# Mutating a helical minibinder against a large polyvalent protein associated domain

The target was a large polyvalent protein associated domain-containing protein from Bacillota, possibly a single domain of it.

Target sequence: MLKMLIRMDEKKITEEKTYKLESVYRTLDNLFAKYGLVRMEDASGARVYRDSGNENDFAYFGIITNGLKRQTWFMDNALEWVFYESDDFLDDPNDFDEEDFLKHYREKMAMRA

Starting binder, 63 residues: RRRSAADAARRAALRELFKKYFRLAFDIVDRMEENAGGDDAEETERDIIRLFNMVYRAYRARL

In silico complex, binder last:
Amino acid sequence: MLKMLIRMDEKKITEEKTYKLESVYRTLDNLFAKYGLVRMEDASGARVYRDSGNENDFAYFGIITNGLKRQTWFMDNALEWVFYESDDFLDDPNDFDEEDFLKHYREKMAMRA
Amino acid sequence: RRRSAADAARRAALRELFKKYFRLAFDIVDRMEENAGGDDAEETERDIIRLFNMVYRAYRARL
């Protein structure tokens, strides 16, 4: 199972008024929906998008990630961006491998500067 | 029927390998788009899909 968690800095977005918070989340929802990736409810209130069981779903997350890492509206205003992979034969719903993409790409952007 | 300590260590090493290849796949895609030189977005997207599918299949085979 694959899933991607995104949390935007809602206070910063609302206070700075550069972007409408509703429009930011609608853009994210539409982007994942374009590739058939299903939004699911999360207890933390974050946006979570899961695979649909399609053999290309890993690639679709990759394409989305490659696009998002280039978007200033996203990279300047995200609080969390984590990718999870779980072994399909384990019954533990919390046994995921995880990757913190926000830390990774912010470090990479800082080195570029 | 417990798994051995060696088996647990092998699984942990494979998970760390997944993280490295996953990160590298994203970085390779960034370089592919910078160095493509052409405007063929559909061909580039197909190549990206092939790369990610190769990486994921290699991980699932637990190389």

The site on the target comprised a helix spanning Phe58 to Arg70, another bearing Phe101, His104 and Tyr105, and acidic strands carrying Glu85 and Asp97 to Asp100. All structures and binding effects here were predicted by computation, and none was measured experimentally.

## D27Y + D30N

Introduced into this binder, D27Y + D30N was a predicted setback for binding. Both mutations removed negative charges from helix 1. Neither parent nor candidate could be placed reliably on the target, so contacts offered no explanation.

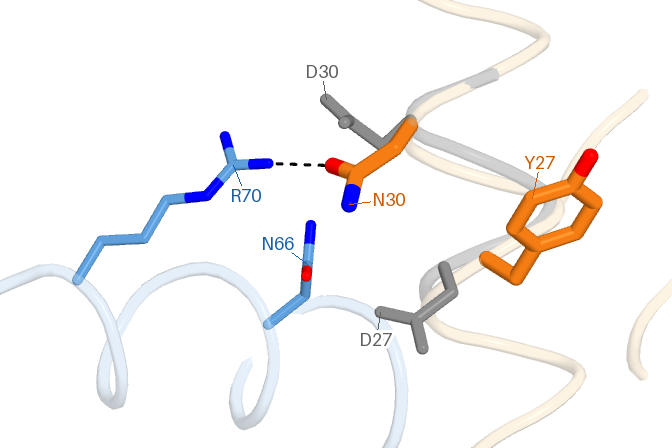
D27Y + D30N near target Asn66 and Arg70, with the old binder laid onto the new pose, old side chains in gray, new ones in orange and target residues in blue. Dashes in these pictures mark polar contacts in a single prediction; the text goes by what most predictions agree on, which may be fewer bonds.

## R23M

In the R23M variant, modelled recognition of the target was about the same. Replacing a helix 1 arginine with uncharged, flexible methionine left the binding mode uncertain, and the parent was kept.

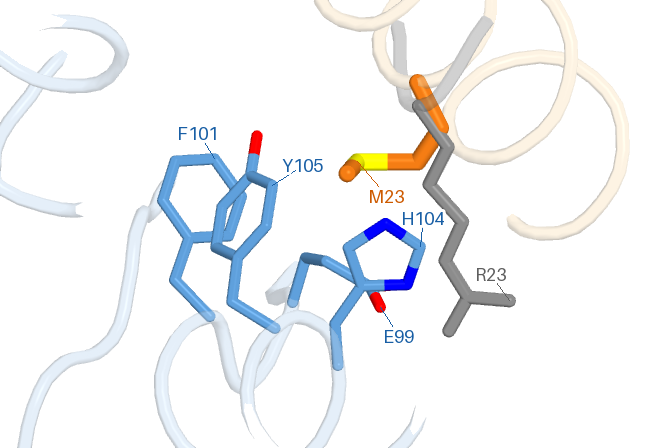
R23M with target Glu99, Phe101, His104 and Tyr105.

## R15Q + F18V

Assessed R15Q + F18V; the binder was predicted to underperform the parent. Helix 1 lost a positive charge and an aromatic ring, but without a dependable complex neither loss could be tied to a contact.

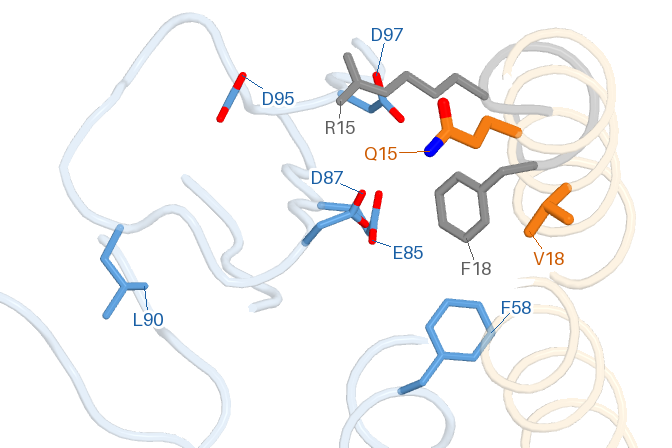
R15Q + F18V with target Phe58, Glu85, Asp87 and Asp97.

## E45L

E45L: a worse binder in the prediction. Exchanging an acid on helix 2 for a hydrophobic side chain left the docking unresolved. The starting design remained the parent.

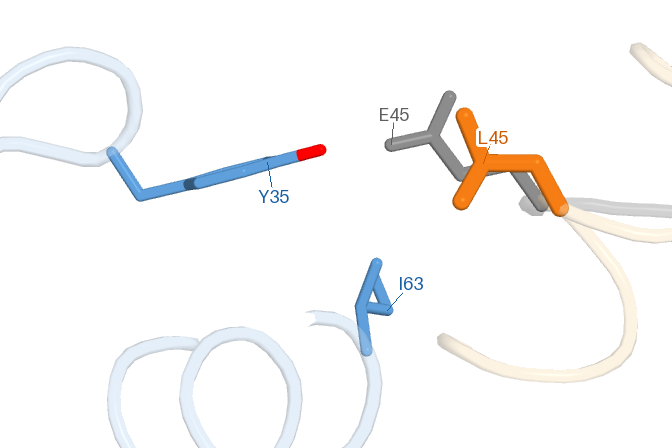
E45L with target Tyr35 and Ile63.

## R15W + F52Y

Following R15W + F52Y, predicted binding was greatly enhanced, and the complex became well defined. On helix 1, binder Trp15 lay against target Glu85, Asp97 and Glu98 and hydrogen-bonded to the Glu98 backbone. On helix 2, binder Tyr52 covered target Phe58, Ala59, Gly62 and Ile63 and hydrogen-bonded to Asn66.

Both side chains pair a broad ring with a polar group, which may have anchored the helices on separate patches. Neither could be credited alone, and both were carried forward.

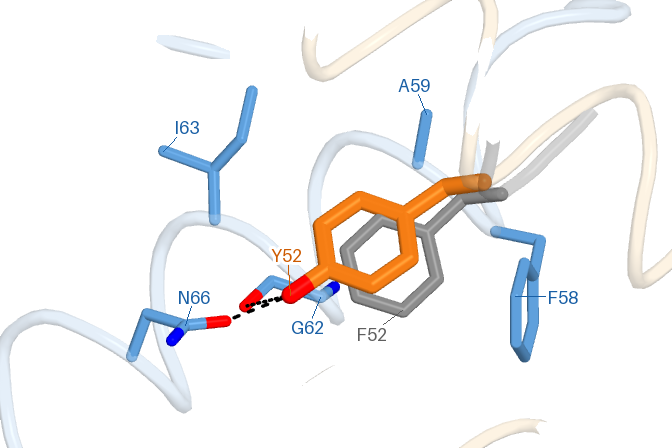
F52Y with target Phe58, Ala59, Gly62, Ile63 and Asn66.

## F18L + Y52F

Introduced together, F18L + Y52F set back computed binding. Binder Leu18 still met target Phe58, as the phenylalanine had. Binder Phe52, lacking the hydroxyl, lost the hydrogen bond to target Asn66 and the contact with Ile63. Elsewhere, binder Asp30 also lost its bond to target Asn66. The cost could not be divided between the mutations, and both were dropped.

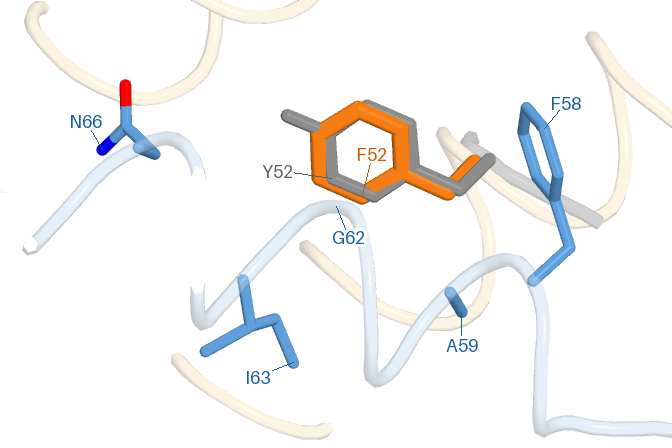
Y52F with target Phe58, Gly62, Ile63 and Asn66.

## F22L

In the F22L variant, predicted recognition of the target was better. Binder Leu22, on helix 1, retained contact with target Phe58 and Phe101 but no longer reached Glu99. Leucine may have fitted the two target rings more comfortably than a third ring did. The gain came although binder Arg1 and Arg11 lost salt bridges to the target's acidic patch. F22L joined the parent.

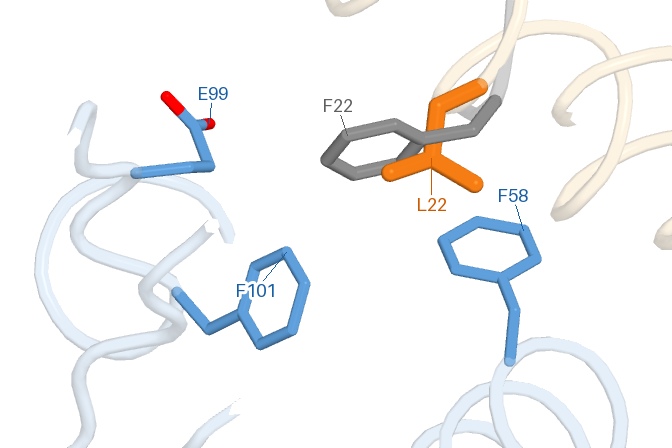
F22L with target Phe58, Glu99 and Phe101.

## Y52T

Assessed Y52T; the modelled binder fell far below the parent and could no longer be docked reliably. Threonine has a hydroxyl, but it is short and its β-branching is unfavorable in helices. This parent probably depended on tyrosine's reach across target Phe58, Ala59 and Gly62 to Asn66.

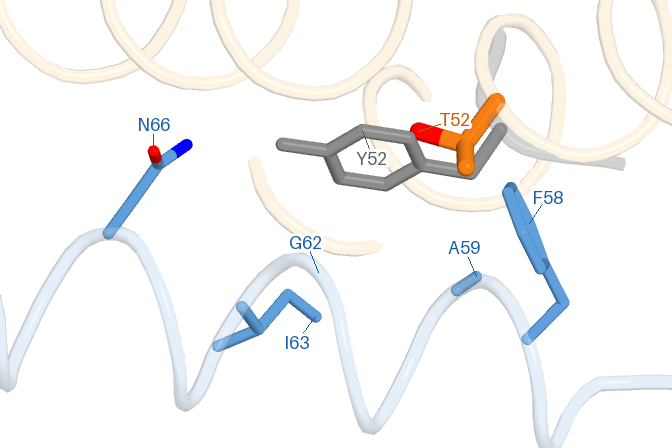
Y52T with target Phe58, Ala59, Gly62 and Asn66.

## I48V

I48V: essentially no change in predicted binding. Valine on helix 2 still touched target Ile63, suggesting that isoleucine's extra carbon added little. A salt bridge from binder Arg57 to target Glu55 disappeared without evident cost. The parent kept Ile48.

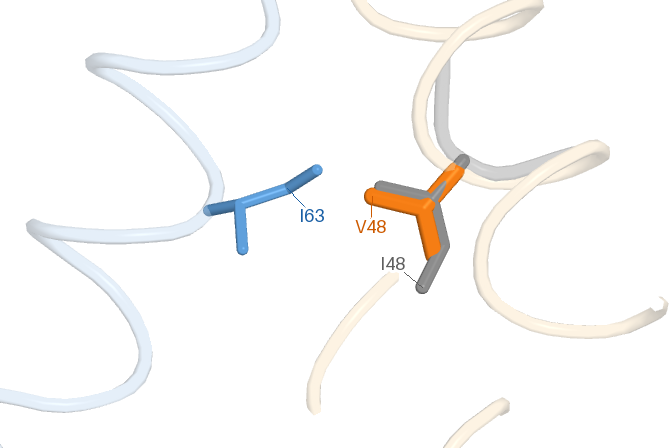
I48V with target Ile63.

## Y52H

Following Y52H, computed binding was sharply reduced. Histidine still rested on target Phe58, Ala59 and Gly62 but made no hydrogen bond to Asn66. Binder Ile49 and Arg57 also lost their respective contacts with target Asn56 and Glu55. In this parent, the smaller, more polar ring apparently seated helix 2 less well, and tyrosine stayed.

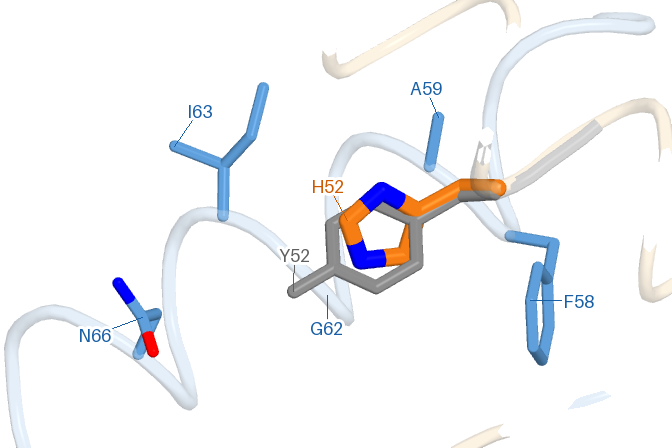
Y52H with target Phe58, Ala59, Gly62 and Asn66.

## R23Y

Introduced into this binder, R23Y was a large predicted improvement. Binder Arg23 had formed a salt bridge with target Glu99 and leaned on His104. Tyrosine held Glu99 through a hydrogen bond instead and nestled against target Phe101, His104 and Tyr105, plausibly satisfying both the acid and the aromatic cluster. Methionine had made no difference here, though in a parent lacking a settled pose.

Binder Phe26 also gained contact with target Gly62 and Asn66, while binder Tyr52 moved its hydrogen bond from target Asn66 to the Gly62 backbone. This candidate became the parent.

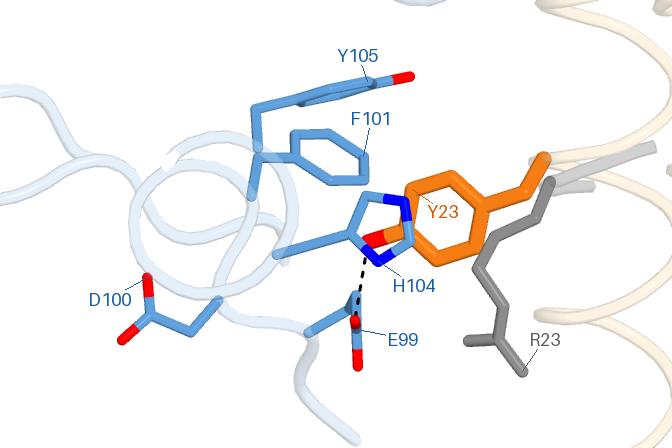
R23Y with target Glu99, Phe101, His104 and Tyr105.

## Y56F

In the Y56F variant, modelled recognition was intact. The helix 2 ring stayed against target Leu2, Phe58 and Glu85 while losing its hydrogen bond to Glu85, so the hydroxyl seemed dispensable. The mutation was not adopted.

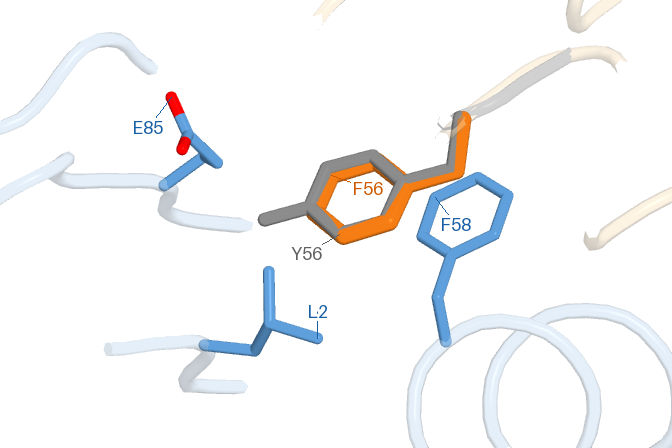
Y56F with target Leu2, Phe58 and Glu85.

## E45D + R57N

Assessed E45D + R57N; the binder was predicted to perform like the parent, which was retained. Binder Glu45 had only grazed target Tyr35 and Ile63, and binder Arg57 had only brushed target Glu55. Their shorter replacements made no lasting contact, consistent with peripheral positions on helix 2.

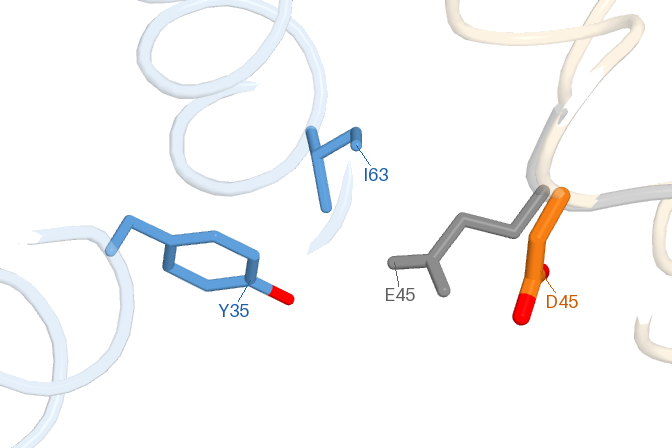
E45D with target Tyr35 and Ile63.

## D30Y + Y52L

D30Y + Y52L: no appreciable change in computed binding. Binder Asp30 had hydrogen-bonded to target Asn66 and paired with Lys69 and Arg70. Its replacement lay against target Arg70, with a backbone hydrogen bond to it. Binder Leu52 still covered target Phe58, Ala59 and Gly62 but lost Ile63 and the bond to Gly62.

New packing by binder Val29 and Glu33 may have offset the losses, though the two mutations' effects were not separable. Neither was kept.

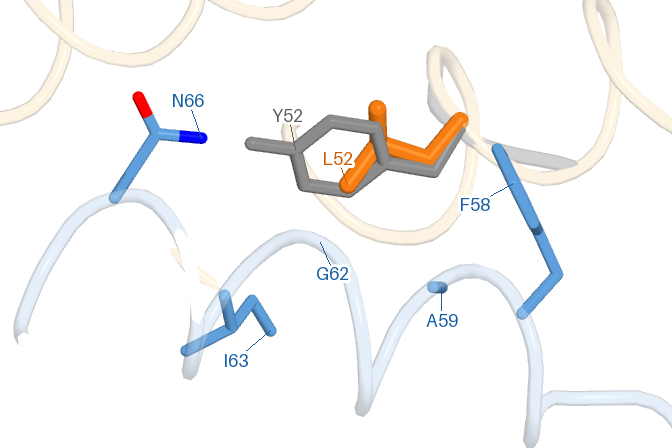
Y52L with target Phe58, Ala59, Gly62 and Ile63.

## Y52N

Following Y52N, predicted binding was essentially unaltered. Asparagine touched only target Phe58 and Ala59, giving up Gly62 and Ile63, while binder Phe26 and Val29 made new interactions with target Asn66.

This tolerance contrasted with the large losses for threonine and histidine. Binder Tyr23, acquired since, may have lessened the dependence on position 52, but those mutations were not repeated in its presence. The parent kept Tyr52.

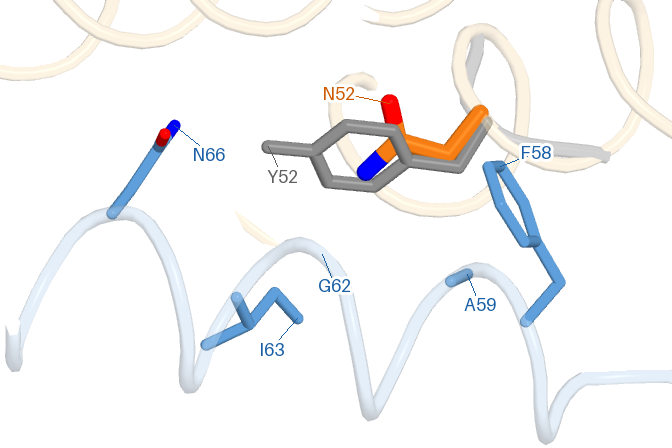
Y52N with target Phe58, Ala59, Gly62 and Ile63.

## R3H

Introduced into this binder, R3H was neutral for modelled binding and was not carried forward. It removed a salt bridge from the binder's N-terminal loop to target Asp87. Charge pairs on flexible ends often contribute little, as may have been true here.

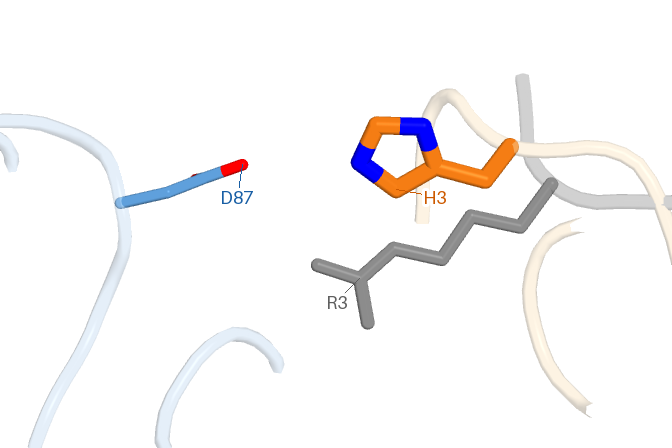
R3H with target Asp87.

## W15R + F26L

In the W15R + F26L variant, predicted recognition was far poorer. Binder Arg15 formed a salt bridge with target Asp97 but lost tryptophan's contacts with Glu85 and Glu98, including the backbone hydrogen bond. Binder Leu26 kept target Gly62, Thr65 and Phe101 and traded packing against Asn66 for a backbone hydrogen bond. Binder Lys19 and Tyr23 also lost interactions with target Glu99 and Tyr105, respectively.

A complementary charge apparently could not make up for removing two rings, although neither removal was isolated. The parent stood.

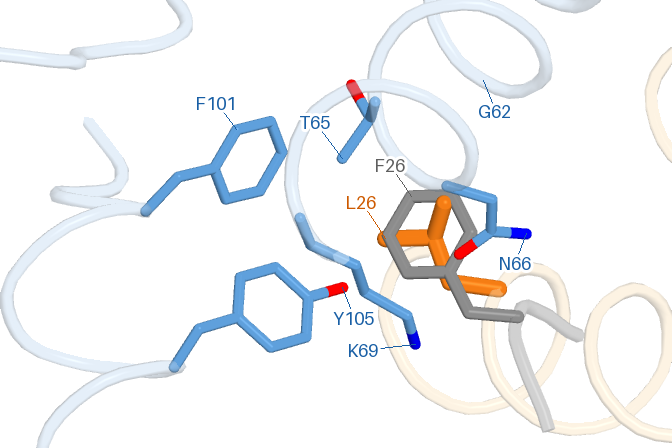
F26L with target Gly62, Thr65, Asn66 and Phe101.

## The resulting design and the target's preferences

The best design carried R15W + F22L + R23Y + F52Y. It had a confidently modelled interface and was predicted to bind far better than the start.

Final sequence: RRRSAADAARRAALWELFKKYLYLAFDIVDRMEENAGGDDAEETERDIIRLYNMVYRAYRARL

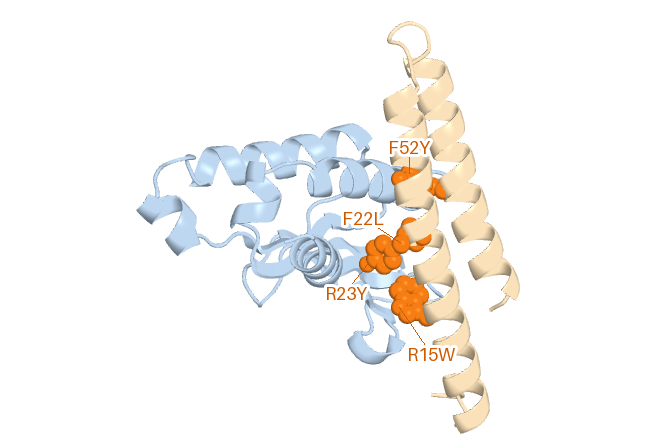
The whole final complex, with the target in pale blue, the binder in pale orange and side chains that differ from the start as orange spheres.

The predictions favored rings that both pack and hydrogen-bond. The clearest case was binder Tyr23, against target Glu99 and the aromatic cluster around Phe101. Binder Trp15 on the acidic strands and Tyr52 over target Gly62 were favored as a pair. At binder position 22, facing target Phe58 and Phe101, leucine was preferred to phenylalanine. Binder Phe18 and Phe26 extended this hydrophobic surface, though neither was tested alone.

The predictions were largely indifferent to binder Arg3, Arg57, the Tyr56 hydroxyl and shortening Ile48 to valine. Binder position 52 tolerated asparagine, and leucine alongside D30Y, once Tyr23 was present. The predictions argued most strongly against threonine or histidine there, both tested without Tyr23, and against giving up the binder's Trp15 and Phe26 rings together.